# Designing a minibinder against the probable lipoprotein NlpC

The target is a probable lipoprotein NlpC from Oceanospirillaceae, and the sequence used here may cover just one domain of it. The binding site consists mostly of loops, which present aromatic rings alongside positively charged side chains.

Target sequence: MKIQNICENANLFFYRSLSIVIVSGLLSGCVSNQPYHNPLVDRAYVPVKNQLQAHYSKWNGTPYKFGGASRQGVDCSAFVLMTYRDLFNVNLPRTTKAQARSGPEIPRQSVRPGDLVLFKTSMFNRHVGIYVGSEQFIHVSSSKGVTQSRLDNSYWSAKYWKAVRPSNLLLQ

Starting minibinder, 67 residues: MDQRLRWVREQAPNLRPRQRREVTRKARRIIRRYRELMARGITPEEEDALEDSMDEVFELIDRALRQ

All structures and binding outcomes here are computed predictions, and none comes from an experiment.

In the starting design, the binder's first helix lies against target Phe66 and Gly67, and its second meets target Met123 and Phe124. The third helix reaches both patches, as well as target Arg94, Thr95, Lys97 and Arg126. Each variant is made from the running best and compared with it, and edits always refer to binder residues.

## Arg4Glu, Asp55Arg and Glu59Met

Arg4, in the first helix, rests against target Phe66. In the third helix, Asp55 and Glu59 both touch target Thr95, and Asp55 also hydrogen-bonds to it.

Predicted affinity decreases sharply, and the binder can no longer be placed reliably. Two charge reversals, one of them at a hydrogen bond, could well disturb the interface, but no single edit can be blamed. The starting design remains the running best.

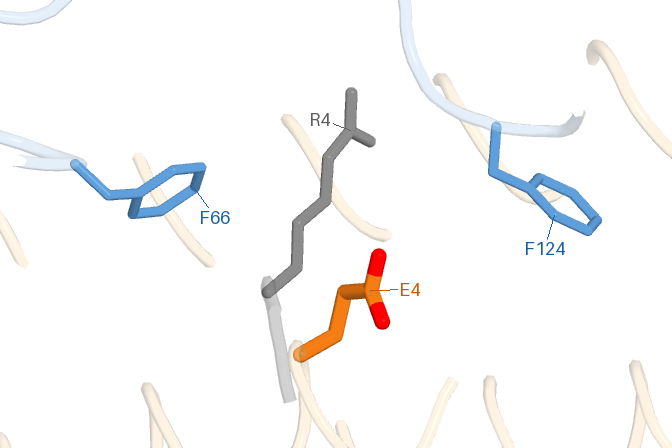
Arg4Glu is overlaid on the earlier design's pose near target Phe66 and Phe124, with the old side chain gray, the new one orange and target residues blue. Each close-up shows one of several predicted models, with close polar atoms joined by dashes; some don't hold up in repeat predictions, and the text doesn't count them.

## Val8Ala

Val8 sits in the first helix and makes no lasting contact with the target.

Predicted affinity increases, and this variant becomes the running best. Ala8 makes no lasting contact either. Elsewhere, binder Asp62 gains a salt bridge to target Arg94, while binder Ile42 leaves target Met123 and Phe124. The smaller side chain may let the helices settle differently, an indirect effect.

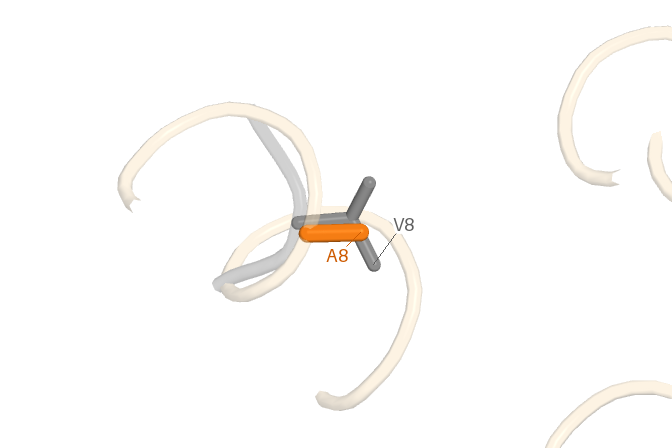
Val8Ala is shown with no target residue near enough to draw.

## Gln3Met

In the running best, Gln3 of the first helix hydrogen-bonds to target Tyr64 and lies against target Phe66.

With methionine, predicted affinity decreases steeply and no dependable binding mode emerges. Methionine has a similar reach but lacks the amide, which suggests that polarity matters here. Gln3 stays.

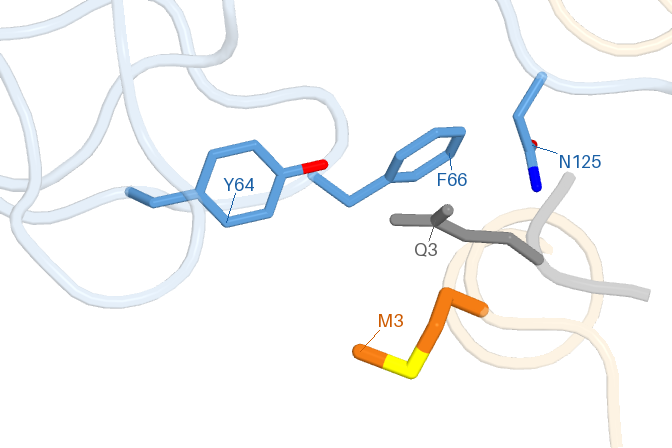
Gln3Met is laid onto the earlier pose beside target Tyr64, Phe66 and Asn125.

## Glu47Met

Glu47, early in the third helix, touches target Met123.

The result is a large decrease in predicted affinity, and the edit is dropped. The binder's placement becomes uncertain, so new contacts cannot be read. Although its neighbor on the target is hydrophobic, this position may need a polar tip.

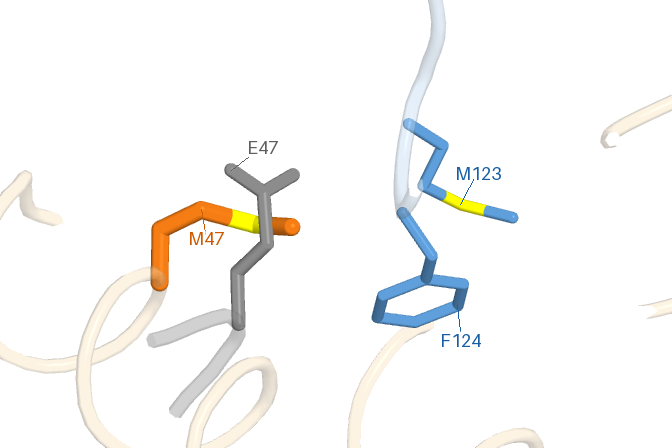
Glu47Met appears with target Met123 and Phe124.

## Gln3Leu

Leucine replaces the glutamine that contacts target Tyr64 and Phe66.

Predicted affinity decreases greatly, leaving no trustworthy model of the complex, and Gln3 is retained. Leucine could in principle cover an aromatic ring, but like methionine it cannot replace the amide's hydrogen bonding.

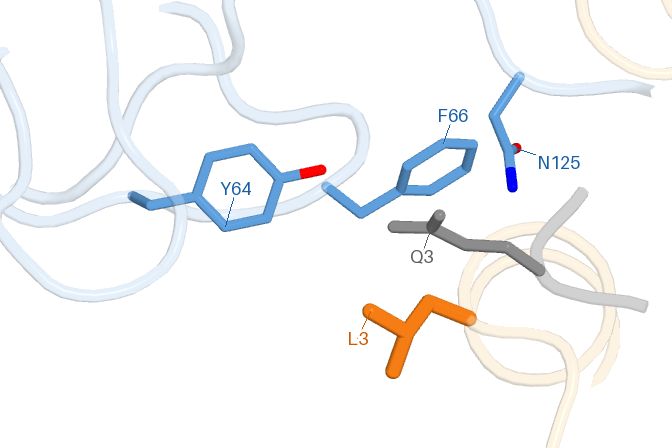
Gln3Leu is superimposed on the earlier pose with target Tyr64, Phe66 and Asn125.

## Phe58Gln

Phe58, in the third helix, nestles among target Phe66, Gly67, Arg94 and Thr95.

This edit brings a steep decrease in predicted affinity and is discarded. The binder has no well-defined position. The ring spans two stretches of target loop, and a flexible polar side chain probably cannot fill that space.

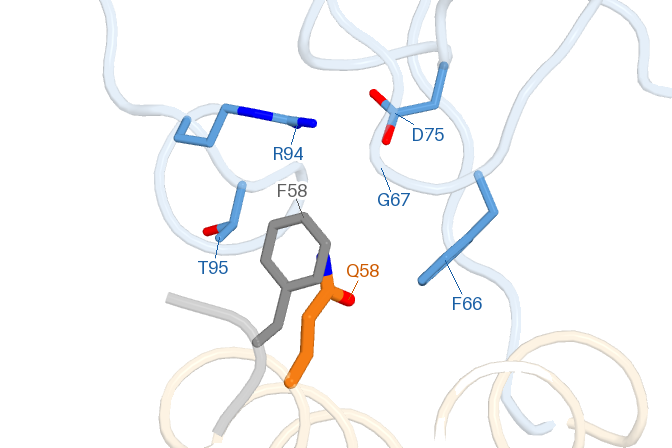
Phe58Gln is shown among target Phe66, Gly67, Asp75, Arg94 and Thr95.

## Gln3Phe

An aromatic ring takes the place of Gln3, which touches target Phe66 and hydrogen-bonds to target Tyr64.

Predicted affinity decreases by a wide margin, so the running best is unchanged. The modelled arrangement is too uncertain to show any ring stacking. Losing the polar group again seems the likeliest cause.

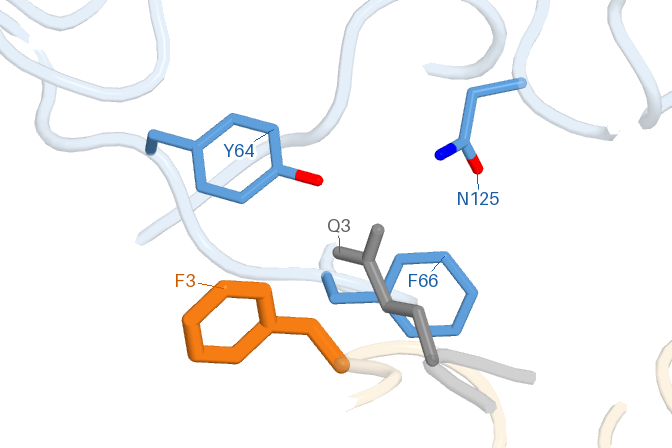
Gln3Phe is placed on the earlier pose next to target Tyr64, Phe66 and Asn125.

## Phe58Leu

Leucine replaces the ring that contacts target Phe66, Gly67, Arg94 and Thr95.

A large decrease in predicted affinity follows, with no reliable placement, and Phe58 stays. Hydrophobicity alone appears insufficient, and the size and flat shape of phenylalanine probably count too.

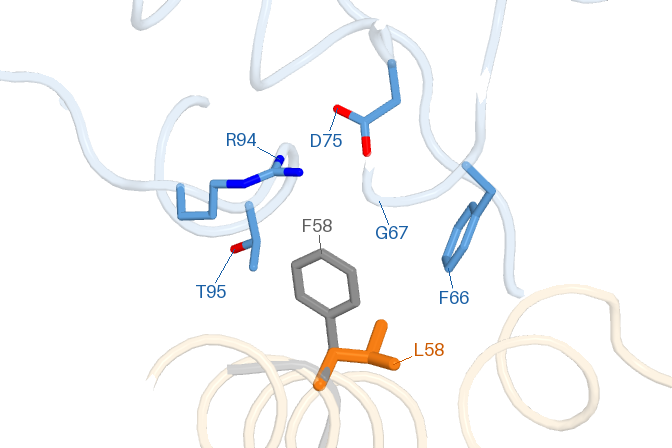
Phe58Leu is overlaid on the earlier pose amid target Phe66, Gly67, Asp75, Arg94 and Thr95.

## Glu59Leu

Glu59, in the third helix, lies against target Thr95.

With leucine, predicted affinity increases, and the edit joins Val8Ala in the running best. Leu59 keeps the Thr95 contact and also reaches target Arg94. Arginine has a hydrocarbon stalk beneath its charged tip, and threonine has a methyl group, so together they plausibly offer leucine a nonpolar surface.

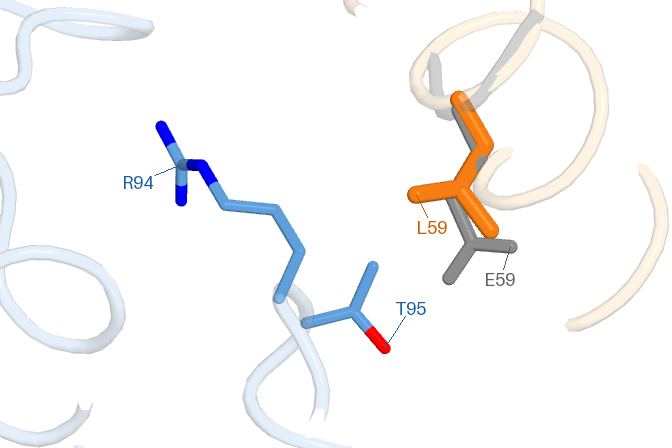
Glu59Leu appears beside target Arg94 and Thr95.

## Phe58Leu with Leu59 in place

Phe58 still touches target Phe66, Gly67, Arg94 and Thr95, but the edit is now made next to binder Leu59.

Once more predicted affinity decreases sharply, and the docking is unresolved. The neighboring leucine evidently does not make up for the ring, which is kept.

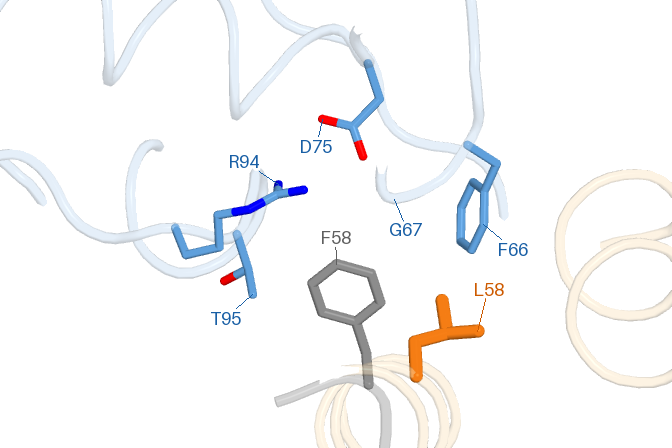
Phe58Leu is drawn with target Phe66, Gly67, Asp75, Arg94 and Thr95.

## Gln3Glu

Gln3, in contact with target Tyr64 and Phe66, has its amide exchanged for a carboxylate.

Predicted affinity is essentially unchanged, and the running best keeps glutamine. Glu3 preserves both the hydrogen bond to Tyr64 and the contact with Phe66. Shape and polarity seem to matter more here than charge.

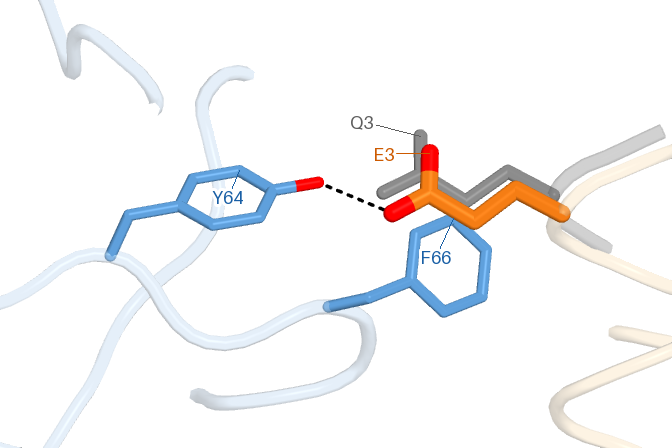
Gln3Glu is shown next to target Tyr64 and Phe66.

## Trp7Phe, Glu47Gln and Asp62Leu

Trp7, in the first helix, covers target Phe66 and Gly67. In the third helix, Glu47 now touches target Met123 and Phe124, while Asp62 only grazes target Arg94.

Together the edits increase predicted affinity, and all three enter the running best. Phe7 keeps the tryptophan's contacts with a smaller ring. Gln47 keeps the glutamate's contacts and adds a hydrogen bond to the backbone of Met123, plausibly because an amide can donate one where a carboxylate cannot. Leu62 settles against Arg94. Any of these could help, and their contributions cannot be separated.

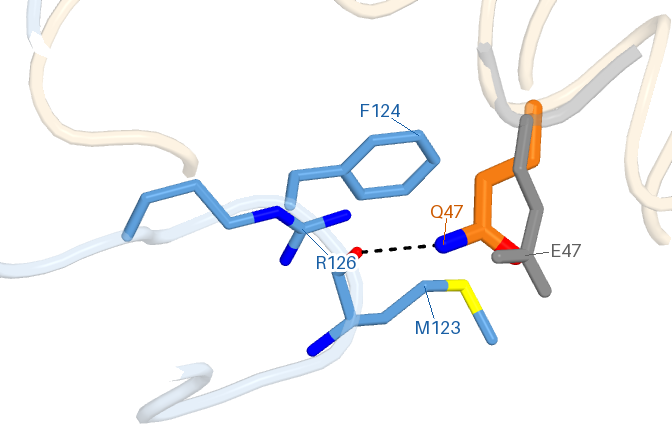
Glu47Gln appears with target Met123, Phe124 and Arg126.

## Gln3Trp

In the new running best, Gln3 touches target Phe66 but no longer shows the hydrogen bond to target Tyr64.

Tryptophan decreases predicted affinity and is not adopted. Trp3 still meets Phe66, so the contacts do not explain the loss. The result fits a preference for a modest polar side chain that goes beyond any one hydrogen bond.

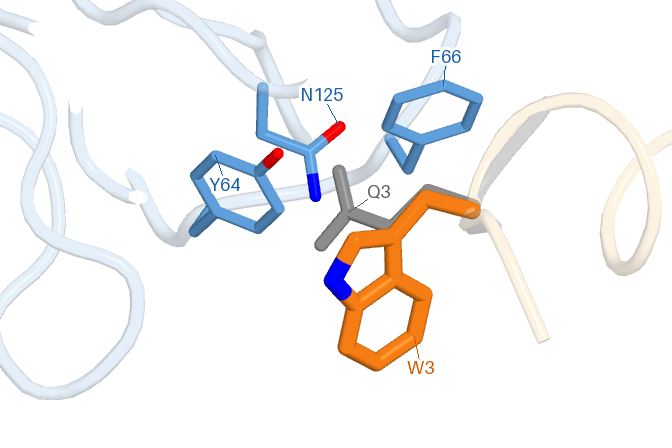
Gln3Trp is drawn near target Tyr64, Phe66 and Asn125.

## Phe58Tyr

This edit adds a hydroxyl to the ring seated among target Phe66, Gly67, Arg94 and Thr95.

Predicted affinity decreases, and phenylalanine stays. Tyr58 still lies against Phe66, Gly67 and Thr95, but trades its packing against Arg94 for hydrogen bonds to that residue and to target Asp75. These bonds may not repay the altered fit and the cost of stripping water from polar groups.

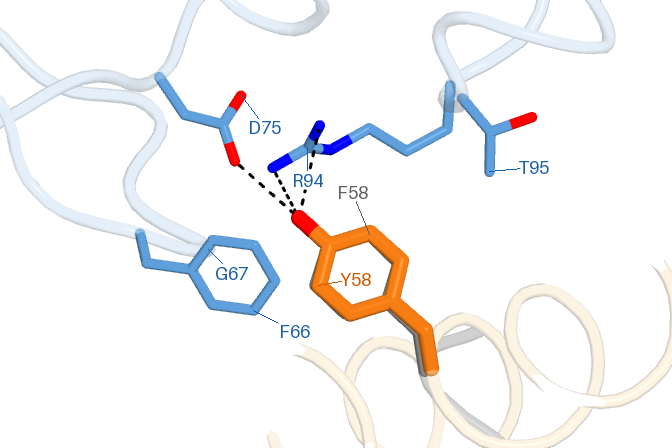
Phe58Tyr sits among target Phe66, Gly67, Asp75, Arg94 and Thr95.

## Tyr34Ile

Tyr34, in the second helix, leans on target Phe124.

Predicted affinity holds about level, and the edit is not carried forward. Ile34 only brushes Phe124, while binder Ile42 regains contact with target Met123. One change may offset the other, or the tyrosine may contribute little.

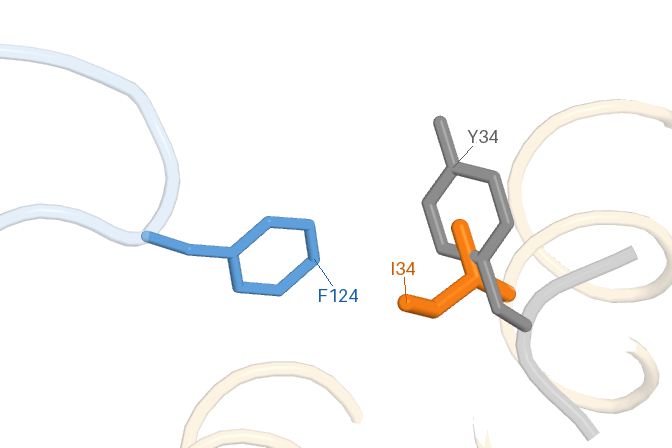
Tyr34Ile is shown beside target Phe124.

## Asp2Glu

Asp2, in the loop at the binder's amino terminus, has only glancing contact with target Phe124 and Asn125.

There is no appreciable change in predicted affinity, so Asp2 remains. Glu2 skims the same residues, as might be expected of a conservative edit at the rim of an interface.

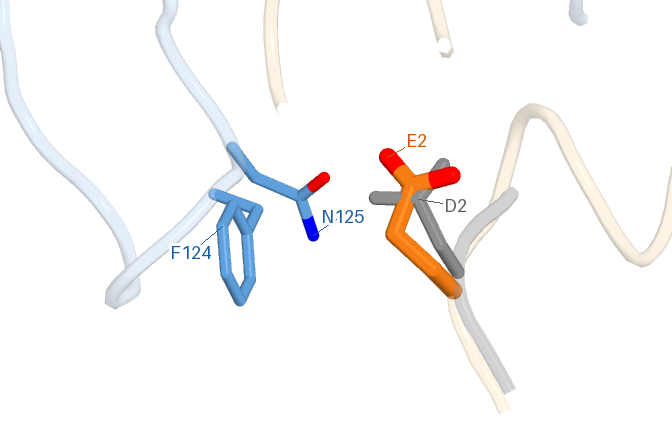
Asp2Glu appears near target Phe124 and Asn125.

## Asp48Pro

Asp48, in the third helix, engages target Lys97 through a salt bridge and a backbone hydrogen bond.

Predicted affinity decreases heavily, and the edit is set aside. Pro48 retains the backbone hydrogen bond but loses the salt bridge, and binder Met54 comes away from target Phe124. The missing charge is a likely cause, though proline may also distort the helix.

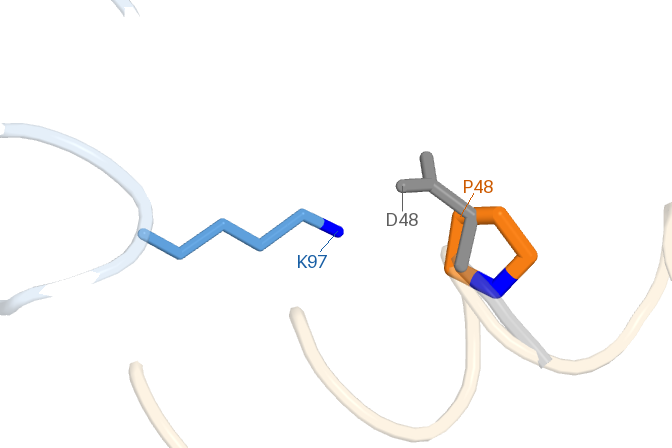
Asp48Pro is drawn with target Lys97.

## Gln47Phe

Gln47 touches target Met123 and Phe124 and hydrogen-bonds to the backbone of Met123.

Phenylalanine brings a decrease in predicted affinity, so glutamine is kept. Phe47 contacts both residues but loses the hydrogen bond. Taken with Glu47Met, this suggests that nonpolar contact alone does not satisfy the position.

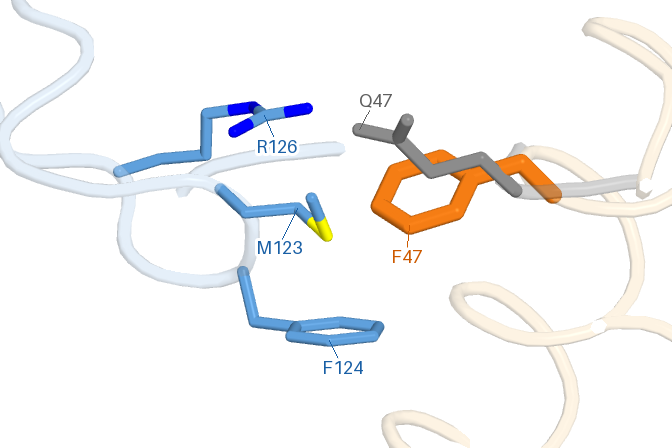
Gln47Phe is shown with target Met123, Phe124 and Arg126.

## The best design overall

The best design carries Trp7Phe, Val8Ala, Glu47Gln, Glu59Leu and Asp62Leu. Its predicted affinity is far higher than that of the starting design, and its interface is modelled with confidence.

Its sequence: MDQRLRFAREQAPNLRPRQRREVTRKARRIIRRYRELMARGITPEEQDALEDSMDEVFLLILRALRQ

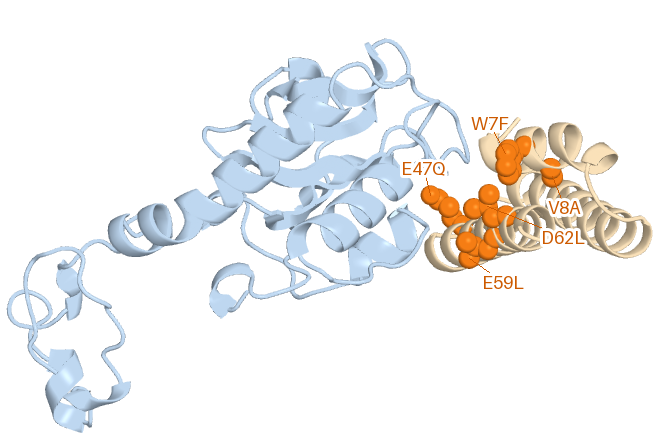
The whole complex is shown with the target pale blue, the binder pale orange and the side chains that differ from the start as orange spheres.

## What this target wants from a binder

The predictions favor an interface carried mainly by the binder's third helix. They call for phenylalanine at position 58, against target Phe66, Gly67, Arg94 and Thr95. Beside it, they favor leucine at 59 against target Arg94 and Thr95. Leucine at 62 extends that surface, although it is tested only alongside other edits.

Earlier in that helix, the predictions favor polar side chains. Binder Gln47 hydrogen-bonds to the backbone of target Met123, and binder Asp48 pairs with target Lys97. Binder Glu51 and Asp52 form modelled salt bridges to target Arg126 and Lys97 respectively, but neither is tested by an edit.

In the first helix, the favored pattern is glutamine or glutamate at 3, an aromatic ring at 7 over target Phe66, and alanine rather than valine at 8. Binder positions 2 and 34 tolerate the edits tried.

The predictions argue against hydrophobic residues at binder positions 3 and 47, proline at 48, and glutamine, leucine or even tyrosine at 58. They also disfavor the combination of reversed charges at 4 and 55 with methionine at 59.